# Editing a nanobody against a Dyadobacter sorting domain

The binder covers a patch of strands and adjoining loops on a Dyadobacter protein, the secretion system C-terminal sorting domain-containing protein. This surface mixes tryptophans and small side chains with a few charged ones.

Target sequence, possibly one domain of the protein: MAAIWNLDKKKTVESKRDVTISPNPARDEVQLCGMARMEVATIAVWTRAGQAISLKEKRNGTIDVSHLRPGLYSLVITCWDGSMISKRISIRR

Starting nanobody (VHH): QVQLVESGGGLVQAGGSLRLSCTASGRTISDYLMAWFRQAPGKERDRVSAITDDGDRTWYHDSVKGRFTISRDNAKNTVYLQMNSLKPEDTAVYYCAARDIFTREPNPNDWYWGQGTQVTVSS

Backbone model:
């Protein structure tokens, strides 16, 4: 895990949160469970080709994925404490 | 690469206010998470506040909540820190920092730093 705010080290900070994503496969929205939304700074997905796509959180914990083509993505959540959470997500419609 | 220049620091009495500015050049800050850090004498650099690339989310260290407000104006390529109800313990060098929001693997080397502006709060 990454150490985003560790100014004295070049090591990553490991996240210890148990976070889940539902539904997976997803269609238009996904919900994060196991973390407070105030902890989240940014949300993005990475395609298998390495392209990053920023995602926006809708109200109350849902993440809008309606613009993503069907496929497999790495969902990357960056938190204010510098930790990062990475999950695989599938989009099917 | 992005270069950051802070301004607005100075000497102020306790209870007073200051507004810090951080103007970026080289790149637009629209793709960057922006943050303020501070380093007091004899202490390690510490997080103060941060704001997402689009301004939708902000974060504050508990010691400054309710007193400090971070904001951004992407059209002016500038980030602000409004500091109210200042206390002597807020005395520090304040640094503006920028981080690309598309990084997958957070790394301290991914931050871009300004040179800092001194804030001194007298009793």
């Amino acid at each position: 895990m990454a150490a985003i705010w560790n100014l004295d080290k070049k090591k990553t900070v490991e996240s210890k949160r148990d976070v889940t994503i539902s539904p997976n496969p997803a269609r238009d929205e996904v919900q994060l469970c196991g973390m407070a939304r105030m902890e989240v700074a940014t949300i993005a997905v990475w395609t298998r080709a390495g392209q990053a796509i920023s995602l926006k959180e809708k109200r109350n914990g849902t993440i809008d994925v309606s613009h993503l083509r069907p496929g497999l993505y790495s969902l990357v959540i960056t938190c204010w404490d510098g930790s990062m959470i990475s999950k695989r997500i599938s989009i099917r419609r | 690469q992005v270069q950051l220049v802070e301004s607005g620091g100075g000497l102020v009495q306790a209870g007073g206010s200051l507004r810090l500015s951080c103007t970026a050049s080289g790149r637009t800050i629209s793709d960057y998470l922006m943050a303020w850090f501070r380093q007091a004498p004899g202490k390690e650099r510490d997080r103060v506040s941060a704001i997402t690339d689009d301004g939708d989310r902000t974060w504050y260290h508990d010691s400054v909540k309710g007193r400090f407000t971070i904001s951004r104006d992407n059209a002016k390529n500038t980030v602000y820190l409004q500091m109210n109800s200042l206390k002597p313990e807020d005395t520090a060098v304040y640094y503006c920092a920028a981080r690309d929001i598309f990084t997958r693997e957070p790394n301290p080397n991914d931050w871009y730093w300004g040179q800092g502006t001194q804030v001194t709060v007298s009793s």

Nothing here is measured in an experiment; all structures and binding effects are computational predictions. Numbering runs sequentially along each chain and follows no antibody scheme. Edited residues always belong to the binder. Each design is built on and compared with the parent sequence, the best one so far.

## A50->L/T52->L/D56->E

In CDR2, A50 rests on target W80, T52 contacts target A41 and W80, and D56 grazes target K56. What happens when all three grow?

Prediction: The modelled interface deteriorates, and no reliable pose emerges. The leucines may crowd W80, though no single edit can be blamed.

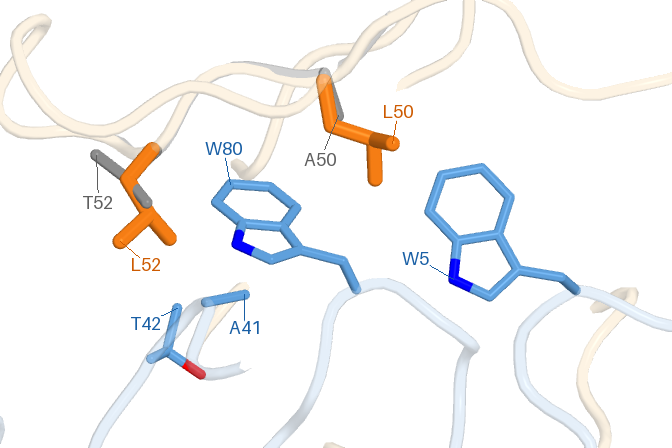
T52->L/A50->L overlaid on the parent pose near target A41 and W80, with old side chains gray, new ones orange and target residues blue. In every panel, a dashed line is a polar contact in that particular model; some don't hold up in repeat predictions, and the text doesn't count them.

## T52->I

T52 sits against target A41 and W80. How does isoleucine alone fare there?

Prediction: It comes out behind, with an uncertain placement. Isoleucine keeps threonine's branching but adds bulk and loses the hydroxyl, and either could matter.

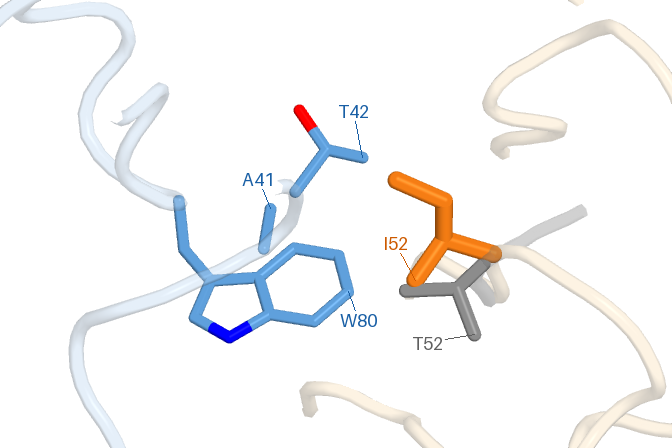
T52->I overlaid on the parent pose near target A41, T42 and W80.

## R57->V/R99->Y

CDR2's R57 lies on target W80, forms a salt bridge with target E57 and hydrogen-bonds to the backbone of target R37, despite their like charges. CDR3's R99 has no lasting contact. What follows from replacing both?

Prediction: The design falls behind and has no dependable pose. Valine cannot make arginine's polar contacts, a plausible cost, but the tyrosine may contribute too.

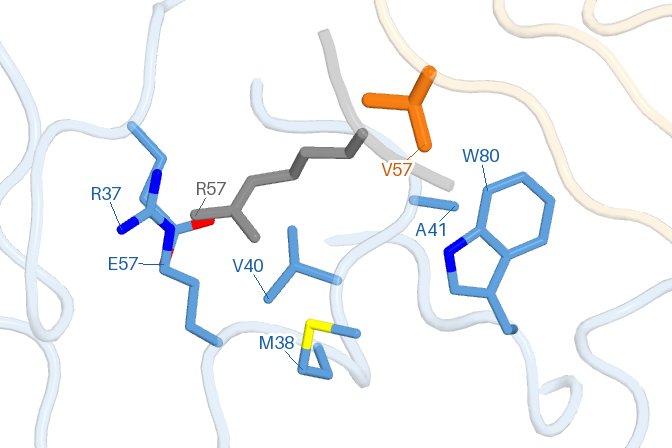
R57->V near target R37, E57 and W80.

## T52->W/D54->G

T52 touches target A41 and W80, while nearby D54 pairs with target K56. What do tryptophan and glycine do here?

Prediction: The modelled interface deteriorates, leaving the binder's position unclear. Tryptophan may be too large, and glycine has no charge to offer the lysine.

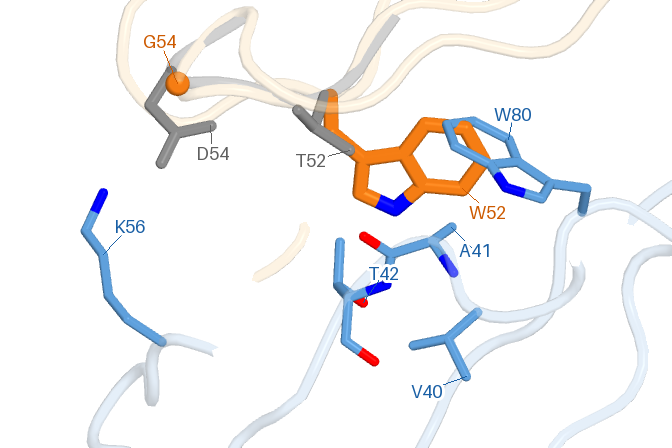
T52->W/D54->G overlaid on the parent pose near target A41, K56 and W80.

## A50->Y

A50 meets target W80 with just a methyl group. How does an aromatic ring compare?

Prediction: Tyrosine comes out behind, without a trustworthy pose. Aromatic rings can stack, but this spot probably lacks the room.

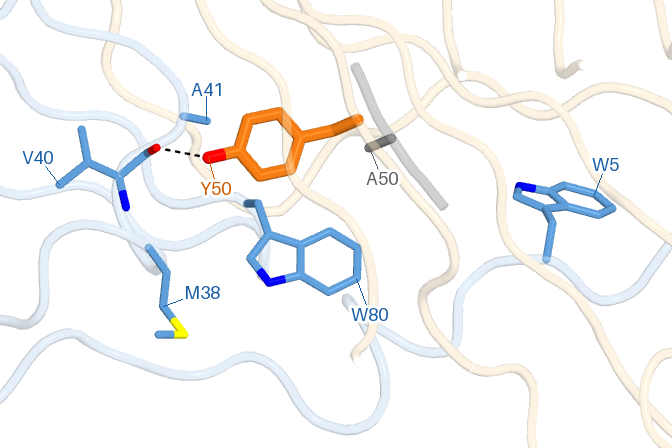
A50->Y near target W5, A41 and W80.

## T52->F/R99->P/R104->V

T52 contacts target A41 and W80, R99 has no steady partner, and CDR3's R104 leans on target W46. How do three nonpolar replacements fare?

Prediction: They fall behind, and the complex is not confidently placed. Every larger residue tried at 52 accompanies a loss, suggesting tight space, although the CDR3 edits could also be responsible.

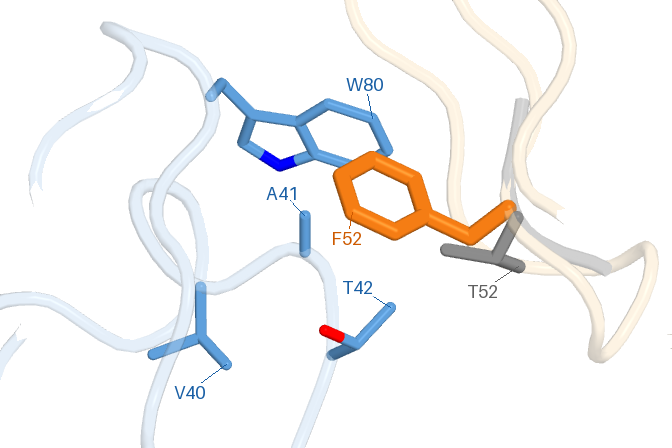
T52->F overlaid on the parent pose near target A41, T42 and W80.

## L33->Q

L33 in CDR1 only brushes target A41, T42 and W80. What does a polar side chain change?

Prediction: The modelled interface deteriorates and loses a clear pose. Such light contacts do not readily explain the result.

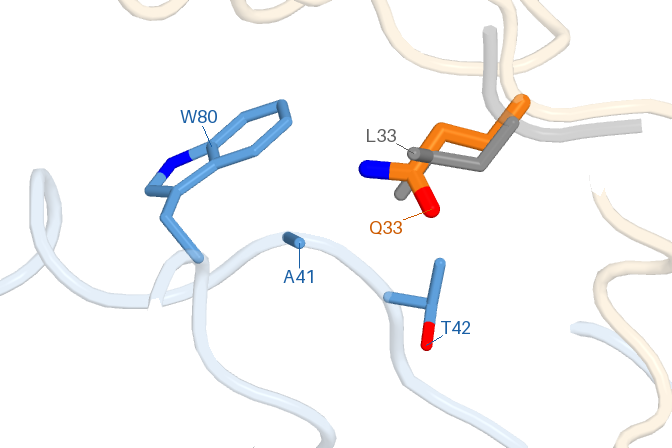
L33->Q near target A41, T42 and W80.

## L33->F

The same leucine lies at the edge of target A41, T42 and W80. What about a larger hydrophobic residue?

Prediction: Phenylalanine also comes out behind, with no settled pose. Since both replacements lose ground, leucine's shape may help support the neighboring binder loops.

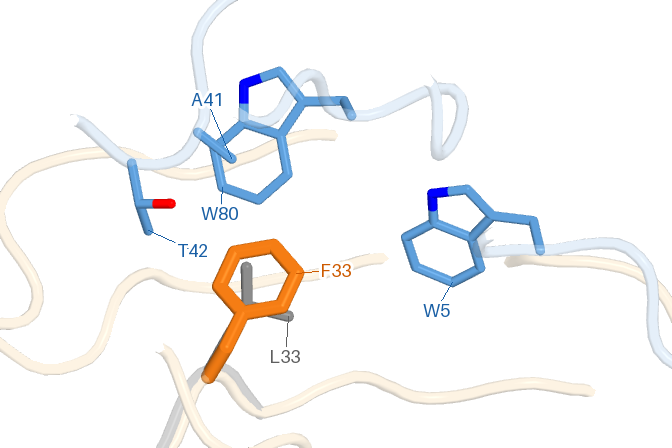
L33->F overlaid on the parent pose near target A41, T42 and W80.

## A50->S/R57->F/P108->F

A50 and R57 both touch target W80, and R57 also bonds to target R37 and E57. CDR3's P108 has no regular contact. What do a serine and two phenylalanines bring?

Prediction: The design trails the parent sequence, and its pose is unresolved. Losing arginine's polar bonds is one possible cause among the three edits.

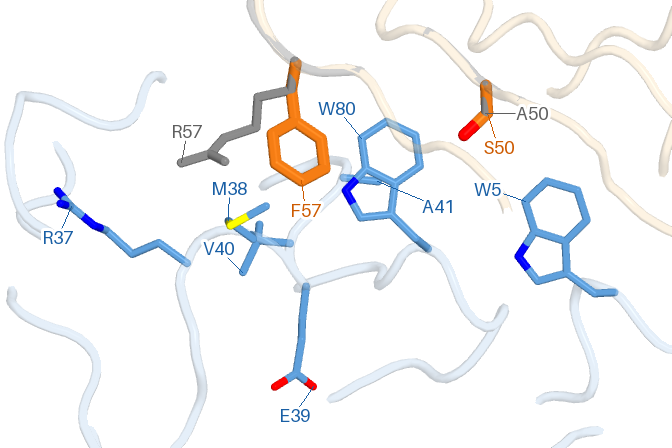
R57->F/A50->S overlaid on the parent pose near target R37 and W80.

## F102->M

F102 in CDR3 lies against target strand residues A52 and S54. How does methionine compare?

Prediction: The modelled interface improves, and this design becomes the parent sequence. M102 keeps only the A52 contact, and the binder shifts. Binder T52 gains target T42, R99 reaches target G82, and R57 hydrogen-bonds to the target A41 backbone. R57's salt bridge with target E57 disappears, as does framework R47's hydrogen bond to target W80. A flexible chain may let the binder settle better than a rigid ring does.

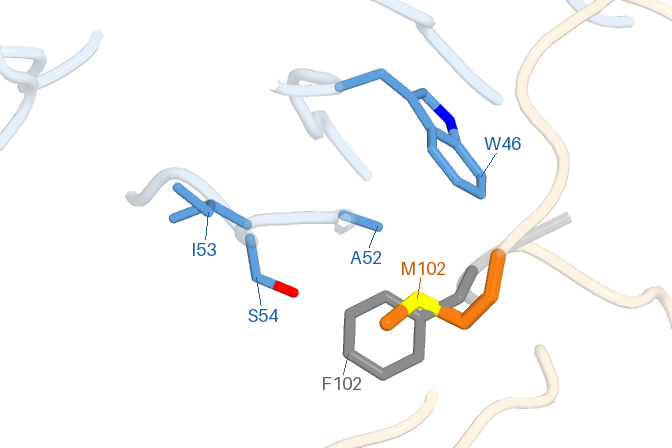
F102->M near target W46, A52 and S54.

## D53->N/N107->P/P108->T

CDR2's D53 grazes target T42. In CDR3, N107 has no steady contact and P108 skims target N6. What comes of removing a charge and moving the proline?

Prediction: The design comes out ahead, and all three edits carry forward. The pose moves again, yet N53 still only grazes T42, and neither P107 nor T108 holds a contact. The contacts leave the gain unexplained; a change in loop shape is possible.

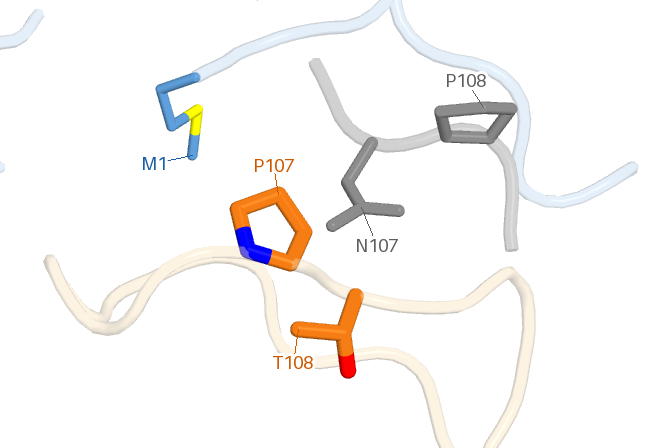
P108->T/N107->P with target M1, the old binder overlaid on the new pose.

## R99->L

R99 now touches target G82 and hydrogen-bonds to its backbone. What happens with leucine?

Prediction: The modelled interface improves, giving a new parent sequence. L99 nestles against target G82 and M84. As the pose shifts, binder E105 and P107 reach target W46, and P107 also meets target V76. Binder R104 loses its packing on W46, and W111 loses a hydrogen bond to the target D81 backbone. A compact nonpolar chain probably suits the surface by M84 better than a long charged one.

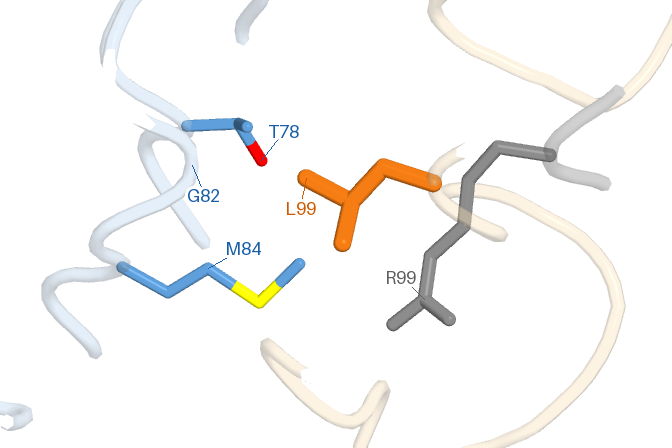
R99->L near target T78, G82 and M84.

## R57->Y

R57 now hydrogen-bonds to the backbone of target V40 and A41 while lying on W80. How does tyrosine do in its place?

Prediction: It comes out far behind, with no credible pose. One hydroxyl on a stiff ring probably cannot replace arginine's several hydrogen-bond donors.

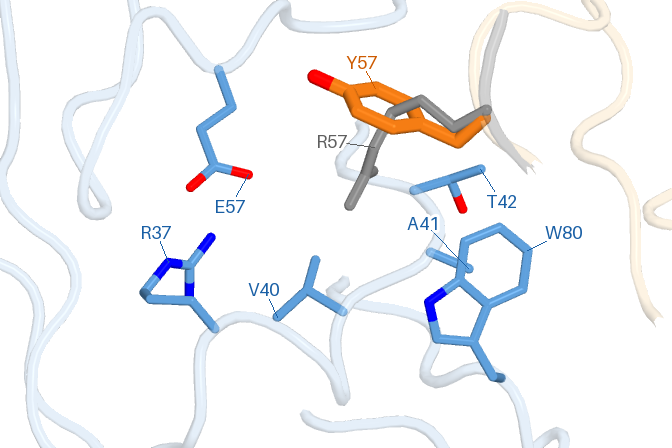
R57->Y overlaid on the parent pose near target V40, A41 and W80.

## L99->F

L99 sits against target G82 and M84. What does a larger nonpolar residue do?

Prediction: The modelled interface deteriorates sharply. F99 holds no steady contact, and the binder moves. Binder T52 leaves target A41 and T42, and R47 leaves target D81, while A35, F37 and R47 meet target W5. The ring seems not to fit where leucine does, and the W5 contacts do not compensate.

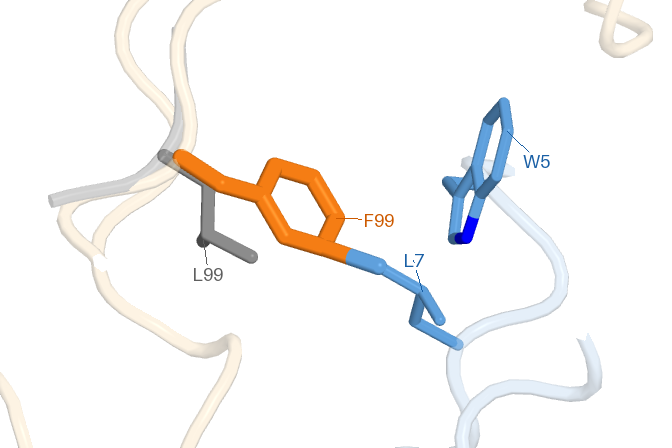
L99->F with target W5 and L7, the old binder overlaid on the new pose.

## E105->Q

E105 in CDR3 rests on target W46. Does its charge matter?

Prediction: The design is about level with the parent sequence, which stays. Q105 still rests on W46, suggesting that this contact does not need the charge.

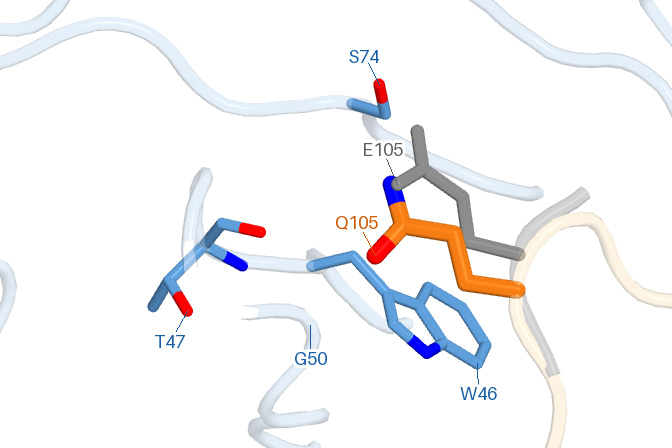
E105->Q near target W46 and S74.

## R104->N/N109->Y

In CDR3, R104 now just brushes target W46, and N109 lightly touches target V13, E14, G82 and M84. How do asparagine and tyrosine fare?

Prediction: The pair comes out behind. N104 still brushes W46, and Y109 packs against M84. The contacts give no clear cause, and the two edits cannot be separated.

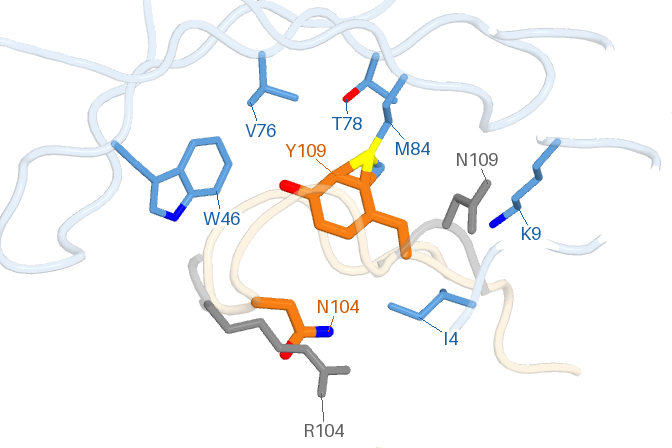
N109->Y/R104->N near target W46 and M84, the old binder overlaid on the new pose.

## R57->Q

R57 bonds to the target V40 and A41 backbone and covers W80. What happens with a shorter, neutral hydrogen-bond donor?

Prediction: The modelled interface deteriorates greatly. Q57 keeps the W80 contact but loses the backbone bonds. Together with the other replacements here, this suggests that arginine's reach and donor groups matter beyond its packing.

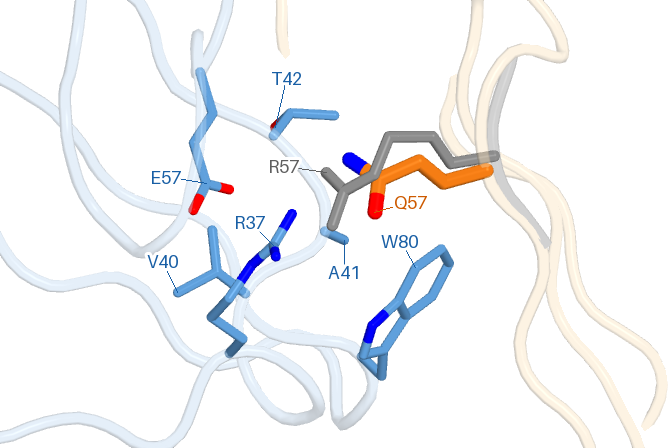
R57->Q near target V40, A41 and W80.

## I101->V/E105->D

CDR3's I101 contacts target T42 and T78, and E105 lies on target W46. What if each loses a carbon?

Prediction: The modelled interface is essentially unchanged, and neither edit is kept. V101 retains only T78, and D105 just skims W46. These contacts appear to tolerate some trimming.

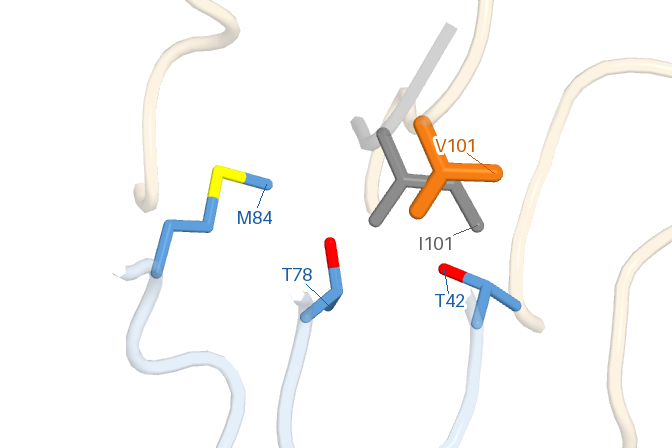
I101->V near target T42, T78 and M84.

## A50->V/N109->S

A50 touches target W80, and N109 skims target V13, E14, G82 and M84. What follows from enlarging one and shrinking the other?

Prediction: The design comes out ahead and both edits are kept. V50 stays on W80, S109 settles against M84, and binder R47 gains packing on W80. Valine may fill space that leucine and tyrosine overfill, though those were tested in an earlier background. Serine may fit closely beside M84, and neither edit can take sole credit.

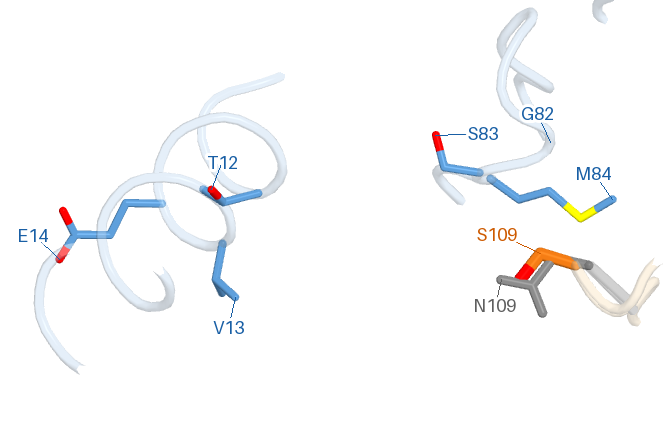
N109->S near target G82, S83 and M84.

## What this target wants from a binder

The best design carries A50->V/D53->N/R99->L/F102->M/N107->P/P108->T/N109->S. It comes out far ahead of the start in the prediction, with a confidently modelled interface.

Final sequence: QVQLVESGGGLVQAGGSLRLSCTASGRTISDYLMAWFRQAPGKERDRVSVITNDGDRTWYHDSVKGRFTISRDNAKNTVYLQMNSLKPEDTAVYYCAALDIMTREPPTSDWYWGQGTQVTVSS

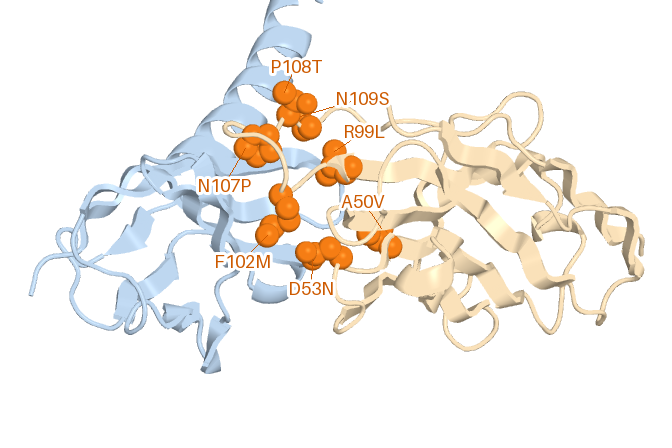
The final complex, with the target pale blue, the binder pale orange and side chains that differ from the start as orange spheres.

The predictions favor surrounding target W80 with binder R47, V50, T52, R57 and W59, keeping 50 small and 52 a threonine. Arginine at 57 has the clearest support, probably because it both covers W80 and bonds to the V40 and A41 backbone. Binder R47 hydrogen-bonds to the W80 backbone, and the acidic D54 and D56 pair with target K56, although these residues are never edited alone.

Along the target's strands, the predictions favor moderately sized nonpolar side chains from CDR3: L99 on G82 and M84, I101 on T42 and T78, M102 on A52, and P107 on W46, V76 and M84. Binder S109 and W111 add contacts with target M84 and G82, respectively. Binder E105 lies on target W46 and hydrogen-bonds to S74, though glutamine does about as well in the design that tests it.

The predictions argue against replacing R57, exchanging L33 for glutamine or phenylalanine, enlarging T52, or placing aromatic rings at 50, 99 or 102. On this surface, close fit and backbone hydrogen bonds appear to count for more than added bulk.